The binder covers a helical surface on a hemerythrin-like domain-containing protein from Micromonosporaceae. Two stretches of the target form this surface, and both mix nonpolar side chains with charged ones. The binder is a 63-residue minibinder.

Target sequence: MEAFQTIVSPDIVDVLRAEHLRIRQLCDDVRDQKRGALAALRHAVHLHQLGESAVAHPAVRNSGPAGDAIARACQAQGAELERTVTELERRGFDDGLAAVNRALLDHVTRQERDEFPLLRRHVSTQRLHMMSGTMHDVRVMAG

Starting binder sequence: MLSAEEIAELIEAYYVIKENDPDLSDEELFIRIVESVAHIYDLEKTPAGRRFLRRLLEEMRRR

Predicted complex (target, then binder):
């Protein structure tokens, strides 16, 4: 008898991790001077930061004092990432892209090490899936 | 202007209210959301806030 699998929507951590991979690819596309890559990177980083601010950081902040500190650090790093992408052309391509890559590494490392595990420890599985839907709807309303 | 977090709070209020009372009219939903969340932000007290809330309800209903 064949095993049936229910299709389960990705939870908020799955979605945000996938966005990290896509943003890294877009940074590589910018490095390789692919047409439209910078515009796509700016858009992806903007939506990523918007979504994190909508659902992820508040949930982590509400888990307690340690979570508050983690969420504030990740929020600051996400804002810095967006600033480096915005300033990339003004700073010059080599220095601008190096700044973006450094900000991306710092942000992704902190989130995946500290913020995402805390989300999965303190937020129910059902709510993690609801948060991914909420984030989508925020992006529709504000994106 | 609502922050991303504030917009998320409105959307989640919509989901909770609809789950508990799935047959509510749009006007009843509007009132319930205002009572639960938008009161905190004084959303219903400005024309812009009321327009945003109605746009939210329209968009969520289309889904």
């Amino acid at each position: 008898m064949e095993a049936f699998q229910t299709i389960v929507s990705p939870d908020i951590v799955d979605v945000l991790r996938a966005e990290h991979l896509r943003i890294r690819q877009l940074c590589d596309d910018v490095r390789d001077q692919k047409r439209g890559a910078l515009a796509a990177l700016r858009h992806a980083v903007h939506l990523h930061q918007l979504g994190e601010s909508a659902v992820a950081h508040p949930a982590v902040r509400n888990s307690g004092p340690a979570g508050d500190a983690i969420a504030r650090a990740c929020q600051a790093q996400g804002a810095e990432l967006e600033r480096t992408v915005t300033e990339l052309e003004r700073r010059g391509f080599d220095d601008g892209l190096a700044a973006v890559n450094r900000a991306l590494l710092d942000h992704v490392t902190r989130q995946e090490r500290d913020e995402f595990p805390l989300l999965r420890r303190h937020v129910s599985t059902q709510r993690l899936h609801m948060m991914s839907g909420t984030m989508h709807d925020v992006r529709v309303m504000a994106g | 202007m609502l922050s991303a977090e504030e917009i998320a709070e409105l959307i989640e209020a919509y989901y909770v209210i609809k789950e508990n009372d799935p047959d509510l009219s749009d006007e009843e939903l509007f009132i319930r959301i205002v009572e639960s969340v938008a009161h905190i932000y004084d959303l219903e007290k400005t024309p812009a806030g009321r327009r945003f809330l109605r746009r939210l309800l329209e968009e969520m209903r289309r889904r």

At the outset, binder helix 1 runs from the target's L50, A54 and R61 across to its R127, T134, D137 and V138. Binder helix 4 lies against target V140 and M141, and the binder's last residue reaches target H136 and D137. All structures and binding outcomes here are model predictions, and experiments might show otherwise. Each variant changes the binder and is compared with the baseline, the best design up to that point.

## Variant 1: R63Y

In terms of predicted binding, R63Y is a large step backward from the starting design. The binder's terminal R63 forms a salt bridge with target D137 and a hydrogen bond to target H136. With tyrosine there, the model cannot place the binder reliably. Losing the positive charge beside the aspartate is a plausible cause, and arginine stays.

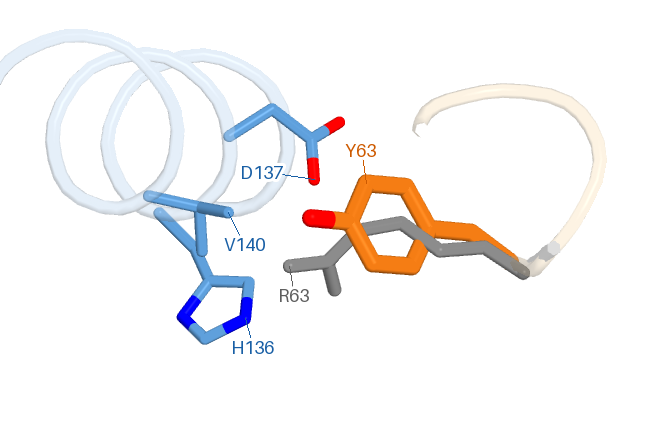
R63Y laid onto the earlier pose near target H136, D137 and V140, with the old side chain gray, the new one orange and target residues blue. The close-ups each come from a single predicted structure, whose polar contacts are dashed; the discussion ignores those that don't recur across predictions.

## Variant 2: E5D/I11L/Y15F

Consider E5D/I11L/Y15F. Relative to the baseline, predicted affinity is sharply lowered. In helix 1, E5 pairs with target R61, I11 rests against target D137 and V138, and Y15 hydrogen-bonds to D137. The changes look conservative, but they shorten the acid, move a branch point and remove a hydroxyl. No dependable complex emerges, the three effects cannot be separated, and none is kept.

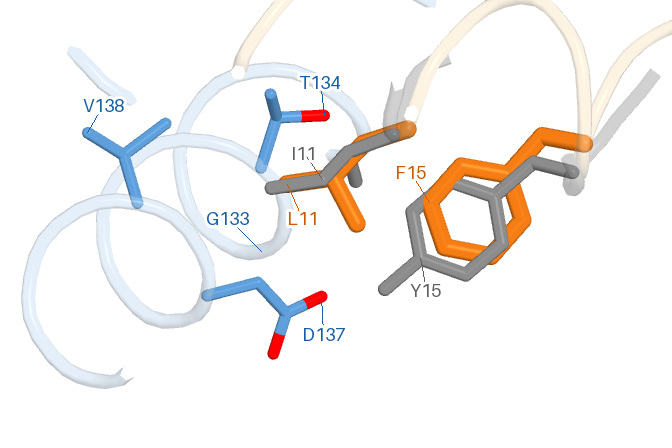
Y15F and I11L laid onto the earlier pose, with target G133, T134, D137 and V138.

## Variant 3: E59Y

Under E59Y, the computed affinity of the binder moves upward. E59, in helix 4, lies against target V140 and M141. Tyrosine keeps both contacts and also reaches target D137, making a hydrogen bond to it. An aromatic ring probably suits the nonpolar pair better than a carboxylate does, and the change removes a negative charge near the aspartate. E59Y enters the baseline.

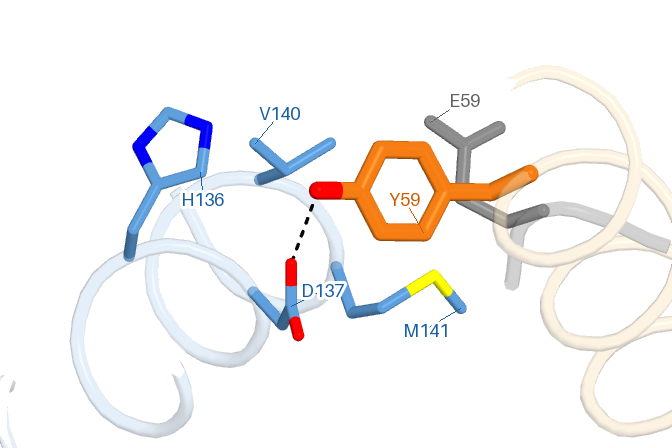
E59Y with target H136, D137, V140 and M141.

## Variant 4: I7R/M60R

The modelled interface after I7R/M60R is plausibly much less stable. In helix 1, I7 sits against target V138, whereas R7 only grazes V138 and A142. In helix 4, R60 replaces methionine's contact with target D137 by a salt bridge. That new pairing does not rescue the variant, perhaps because a nonpolar contact has been given up at position 7. Both changes are dropped.

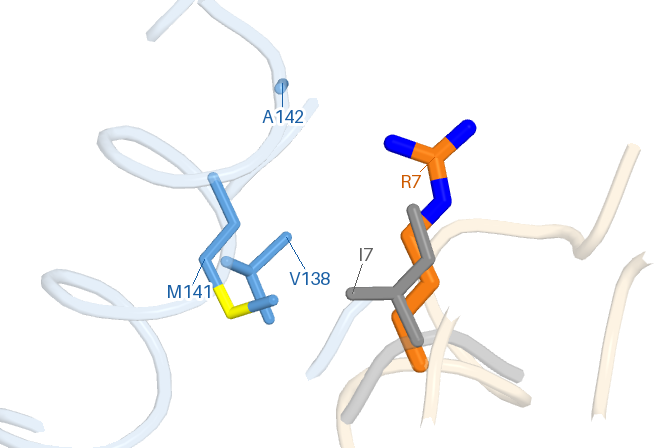
I7R with target V138, M141 and A142.

## Variant 5: Y15D

Y15D yields a binder predicted to grip the target far less firmly than the baseline does. The hydrogen bond from Y15 to target D137 disappears and the binder shifts, leaving D15 in only marginal contact with target R61. Aspartate is probably too short to stand in for tyrosine, and in the original pose it would bring like charges together. Y15 is retained.

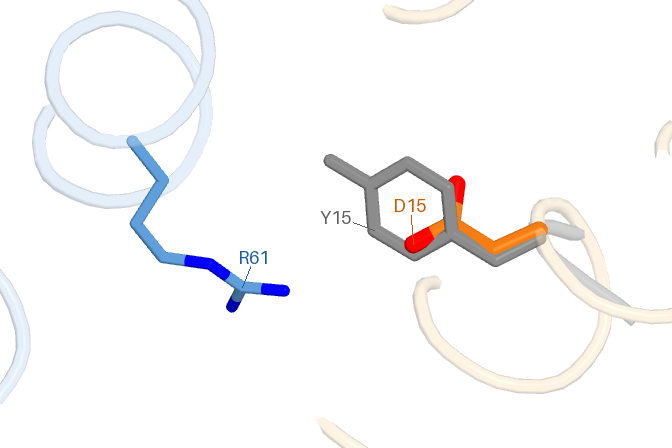
Y15D near target R61, with the old binder laid onto the new pose.

## Variant 6: V37L/R55K/M60Q

Given V37L/R55K/M60Q, the binder is expected to bind much worse. Loop position 37 has no lasting contact with the target before or after. K55 preserves arginine's contact with target M141 and its hydrogen bond to that residue's backbone, while Q60 gains a hydrogen bond to target D137. Binder R63 loses some contact with D137, but the contacts do not explain so large a decline. The set is discarded.

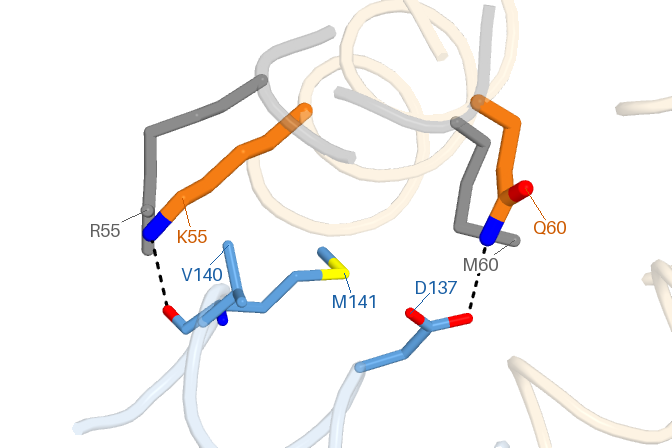
R55K and M60Q with target D137, V140 and M141.

## Variant 7: E5M/F52L/R63P

For predicted binding, E5M/F52L/R63P is a major setback. M5 still touches target P58 but cannot form the salt bridge with target R61. In helix 4, L52 scarcely reaches target M141, against which the larger F52 rests. P63 gives up the salt bridge with target D137. Any of these losses could contribute, and the baseline is unchanged.

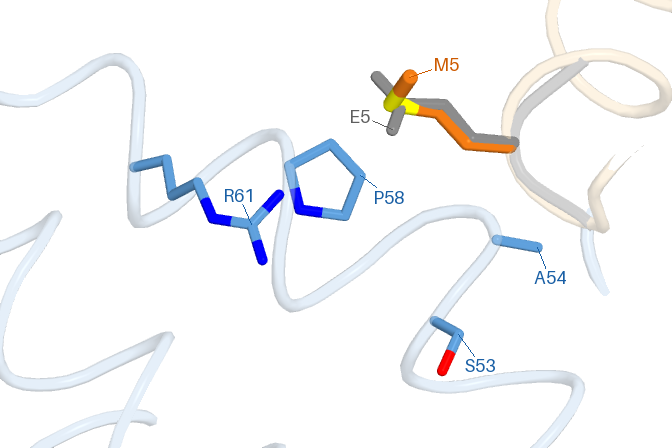
E5M with target S53, A54, P58 and R61.

## Variant 8: S36A/L57I/E58R

Consider S36A/L57I/E58R. The expected affinity falls far below that of the baseline. None of the original residues, S36 in helix 2 or L57 and E58 in helix 4, contacts the target consistently, yet the variant has no reliable bound position. An effect on the binder's own fold is possible, though the contacts offer no explanation. The changes are not adopted.

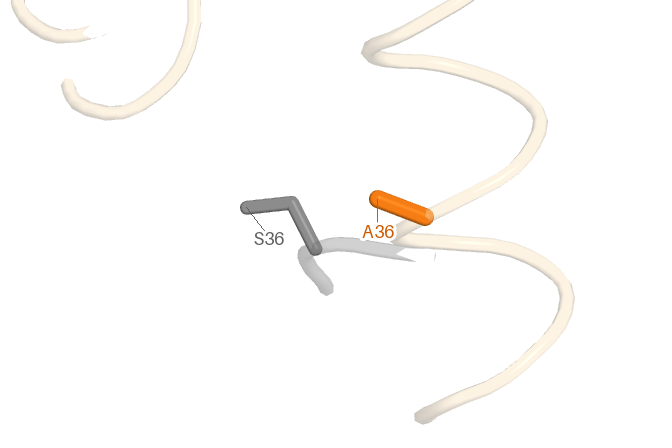
S36A laid onto the earlier pose, with no target residue close enough to be drawn.

## Variant 9: A8W/E12V/L56M

Under A8W/E12V/L56M, predicted affinity drops steeply. In the baseline, A8 lies against target A54, E12 forms a salt bridge with target R127, and L56 touches target M141. The model finds no convincing arrangement for the variant. Tryptophan may crowd the space that alanine occupies in helix 1, but its effect is not isolated. All three changes are set aside.

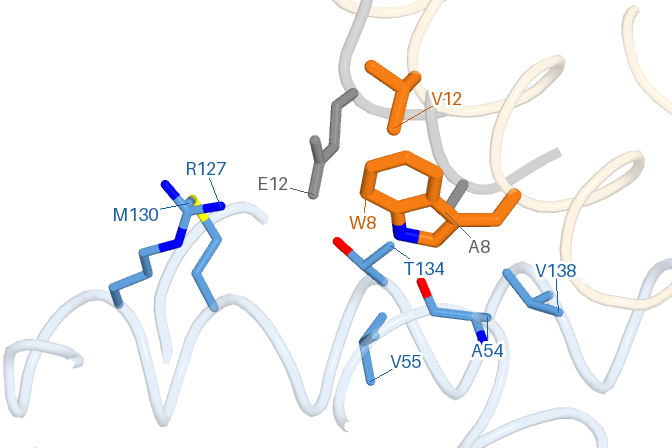
A8W and E12V with target A54, V55, R127, M130, T134 and V138.

## Variant 10: R55E

The modelled interface after R55E is plausibly about as stable as before. R55 lies against target M141 and hydrogen-bonds to its backbone, while E55 loses that bond and only brushes the methionine. Since even a charge reversal is tolerated, these contacts appear to contribute little. The baseline keeps R55.

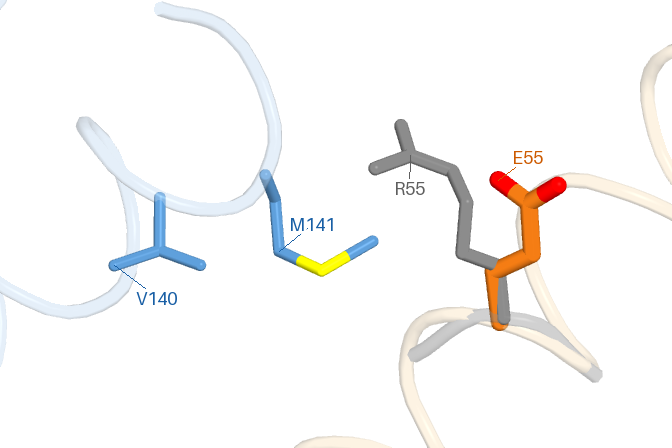
R55E with target V140 and M141.

## Variant 11: A4E

A4E yields a binder predicted to grip the target about as firmly as the baseline does. Near the start of helix 1, glutamate touches the same target residues as alanine: L50, S53 and A54. Elsewhere, binder I11 gains contact with target T134, and binder R63 loses some with target D137. Position 4 seems to have room for a longer, charged side chain without profiting from it, and A4 stays.

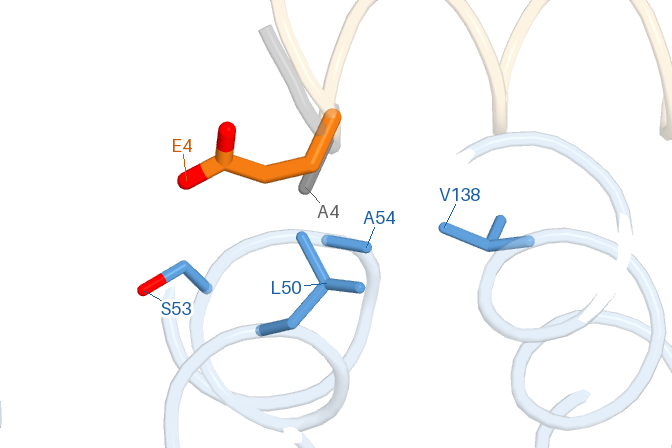
A4E with target L50, S53, A54 and V138.

## Variant 12: L56R/R63Y

With L56R/R63Y, the binder is expected to bind far worse. The changes remove the leucine beside target M141 and the arginine paired with target D137, and the binder's placement becomes uncertain. R63Y was already very costly alone, so this variant says little about arginine at 56. Neither change is kept.

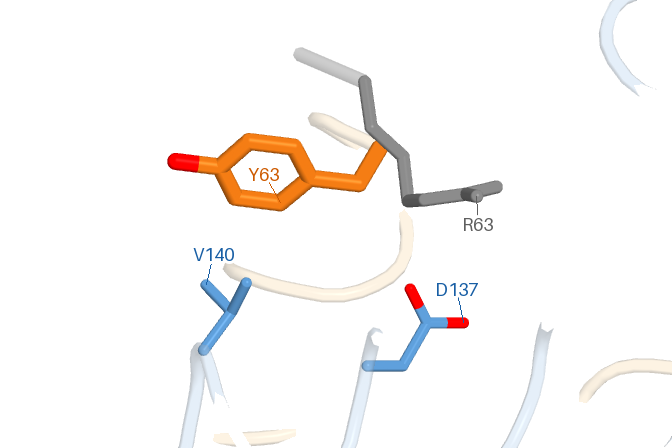
R63Y with target D137 and V140.

## Variant 13: I11V/L56E

In predicted binding, I11V/L56E is a long step back from the baseline. Valine shortens the side chain that meets target D137 and V138. Glutamate puts a charge beside target M141, not far from the like charge of D137. Either could weaken the interface, but the model gives no trustworthy complex in which to check. The pair is rejected.

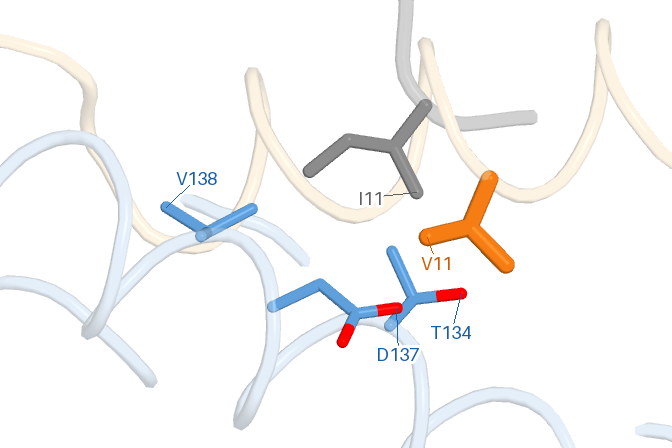
I11V laid onto the earlier pose, with target T134, D137 and V138.

## Variant 14: Y59K

Consider Y59K. Relative to the baseline, computed affinity is lowered. Y59 touches target D137, V140 and M141 and hydrogen-bonds to the aspartate, whereas K59 reaches only M141. Binder R55 also loses some contact with M141. A flexible lysine apparently covers this patch less well than the ring, and its charge finds no salt bridge. Y59 remains.

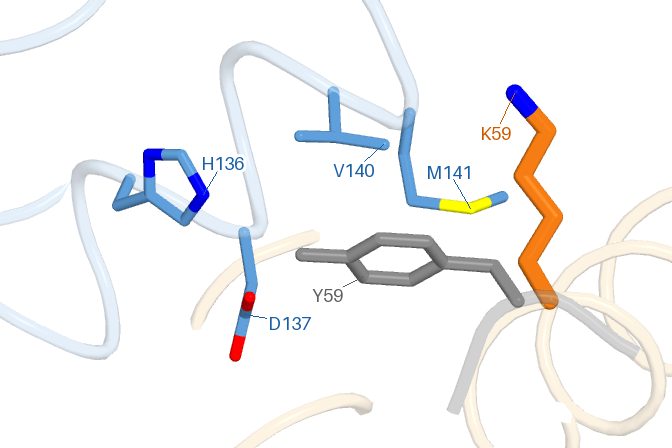
Y59K with target H136, D137, V140 and M141.

## Variant 15: A4E/Y59W

Under A4E/Y59W, the predicted affinity moves sharply downward. E4 again keeps alanine's contacts. W59 touches target D137 and M141 but loses both the contact with target V140 and the hydrogen bond to D137. Because A4E alone was roughly neutral, tryptophan is the likelier cause, suggesting that the shape of the ring matters at 59. The baseline stands.

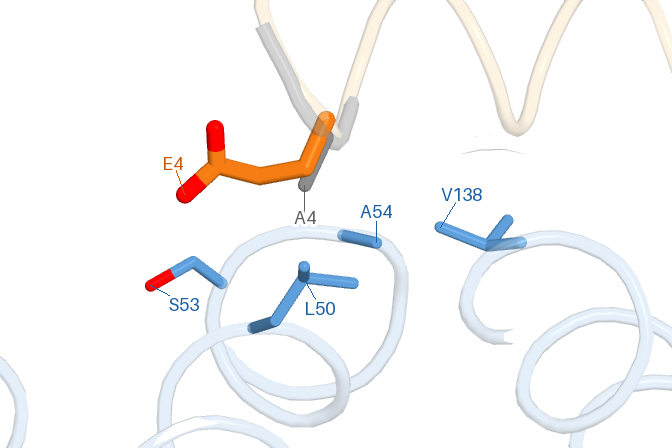
A4E with target L50, S53, A54 and V138.

## Variant 16: A8G/L56Y

The modelled interface after A8G/L56Y is plausibly more stable. G8 trades alanine's contact with target A54 for faint ones with A54, T134 and V138. Y56 keeps leucine's contact with target M141 and extends to target D137, hydrogen-bonding to it as binder Y59 lets go of that residue.

Helix 1 also adjusts: I11 gains target T134, Y15 rests against target M130 and D137, and A4 leaves target L50. Glycine may let the helix settle closer, and tyrosine may be better placed to serve the aspartate from 56, but the two effects cannot be separated. Both changes join the baseline.

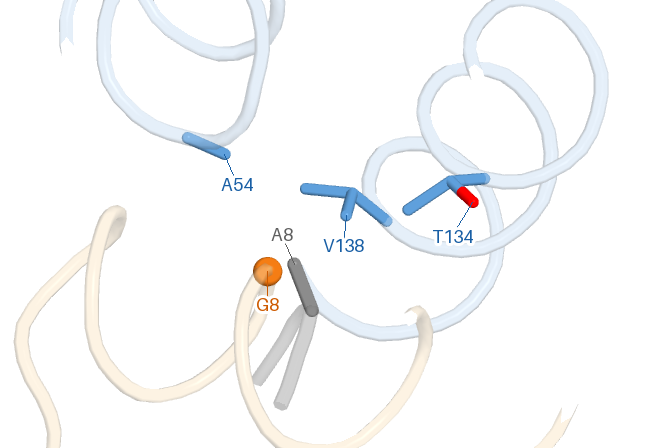
A8G with target A54, T134 and V138.

## Variant 17: Y15R

Y15R yields a binder whose predicted grip is far weaker than the baseline's. Y15 now spreads over target M130, G133, T134 and D137, retaining its hydrogen bond to the last. Arginine could in principle pair with the aspartate, yet no well-defined complex results. Together with Y15D, this suggests that neither charge substitutes for the hydroxyl-bearing ring. Tyrosine is kept.

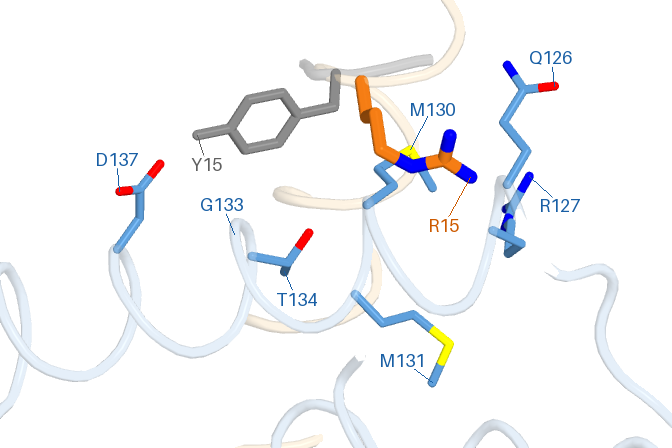
Y15R laid onto the earlier pose, with target residues including R127, M130, G133, T134 and D137.

## Variant 18: E12F/E27D/A38P

Given E12F/E27D/A38P, the binder is expected to bind better. E12 forms a salt bridge with target R127 and touches target M130. F12 gives up the bridge but lies against R127, M130, M131 and T134, a patch whose methionines suit an aromatic ring. Binder E19 gains contact with M130, while binder V16 loses it and A4 leaves target S53.

Positions 27, in helix 2, and 38, in a loop, stay out of regular contact with the target. F12 is therefore the most direct explanation, although it is not tested alone. All three changes are carried forward.

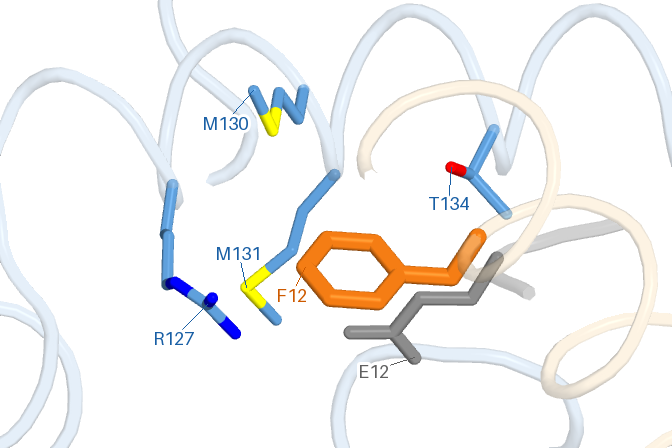
E12F with target R127, M130, M131 and T134.

## Variant 19: I11V/Y15E/E19A

In terms of predicted binding, I11V/Y15E/E19A is a large step backward. Along helix 1, it trims the side chain against target T134, D137 and V138, replaces the tyrosine bonded to D137 with an acid, and removes E19's hydrogen bond to target Q126. The model cannot settle on a bound arrangement. Earlier results make Y15E a likely contributor, and none of the changes is retained.

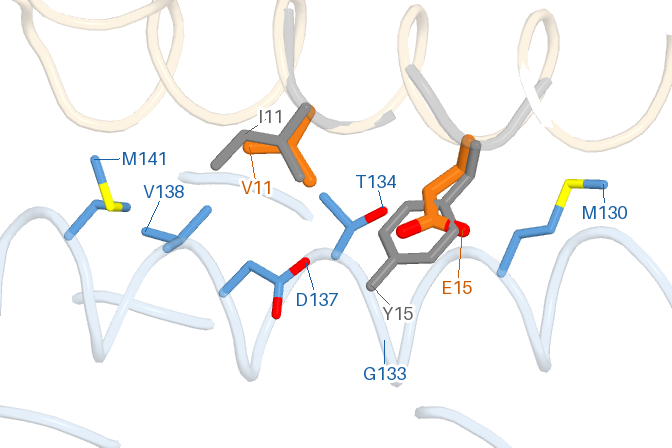
Y15E and I11V laid onto the earlier pose, with target M130, G133, T134, D137, V138 and M141.

## The final design and the target's preferences

The best design is variant 18, which carries A8G/E12F/E27D/A38P/L56Y/E59Y. It is predicted to bind far better than the starting design, and its interface is modelled with confidence.

Final binder sequence: MLSAEEIGELIFAYYVIKENDPDLSDDELFIRIVESVPHIYDLEKTPAGRRFLRRYLEYMRRR

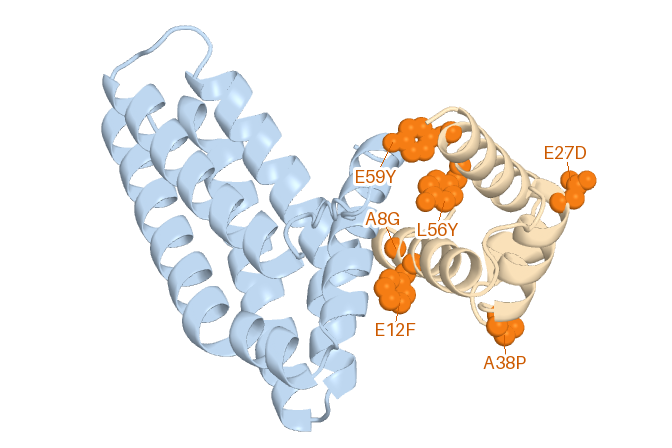
The whole final complex, with the target pale blue, the binder pale orange and side chains that differ from the start shown as orange spheres.

The predictions favor a binder that surrounds target D137 with polar partners and covers the neighboring nonpolar surface with aromatic rings. Binder Y15 and Y56 hydrogen-bond to D137, and R63 supplies a salt bridge. Y59 covers target V140 and M141, F52 adds to the contact with M141, and F12 lies over target M130 and M131. Single changes give the firmest support to tyrosine at 15 and 59 and arginine at 63.

Combined changes give more tentative support to aromatic residues at 12, 52 and 56, isoleucine at 7 and 11 against target V138, and a very small residue at 8. The same caution applies to binder E5 and E19, which pair with target R61 and Q126. Positions 4 and 55 each tolerate glutamate.

The predictions argue against a charge at 15, lysine and probably tryptophan at 59, and loss of the arginine at 63. Adding a polar bond to D137 is not sufficient, since both variants that do so from position 60 fare much worse, and even residues away from the interface cannot be assumed free to change.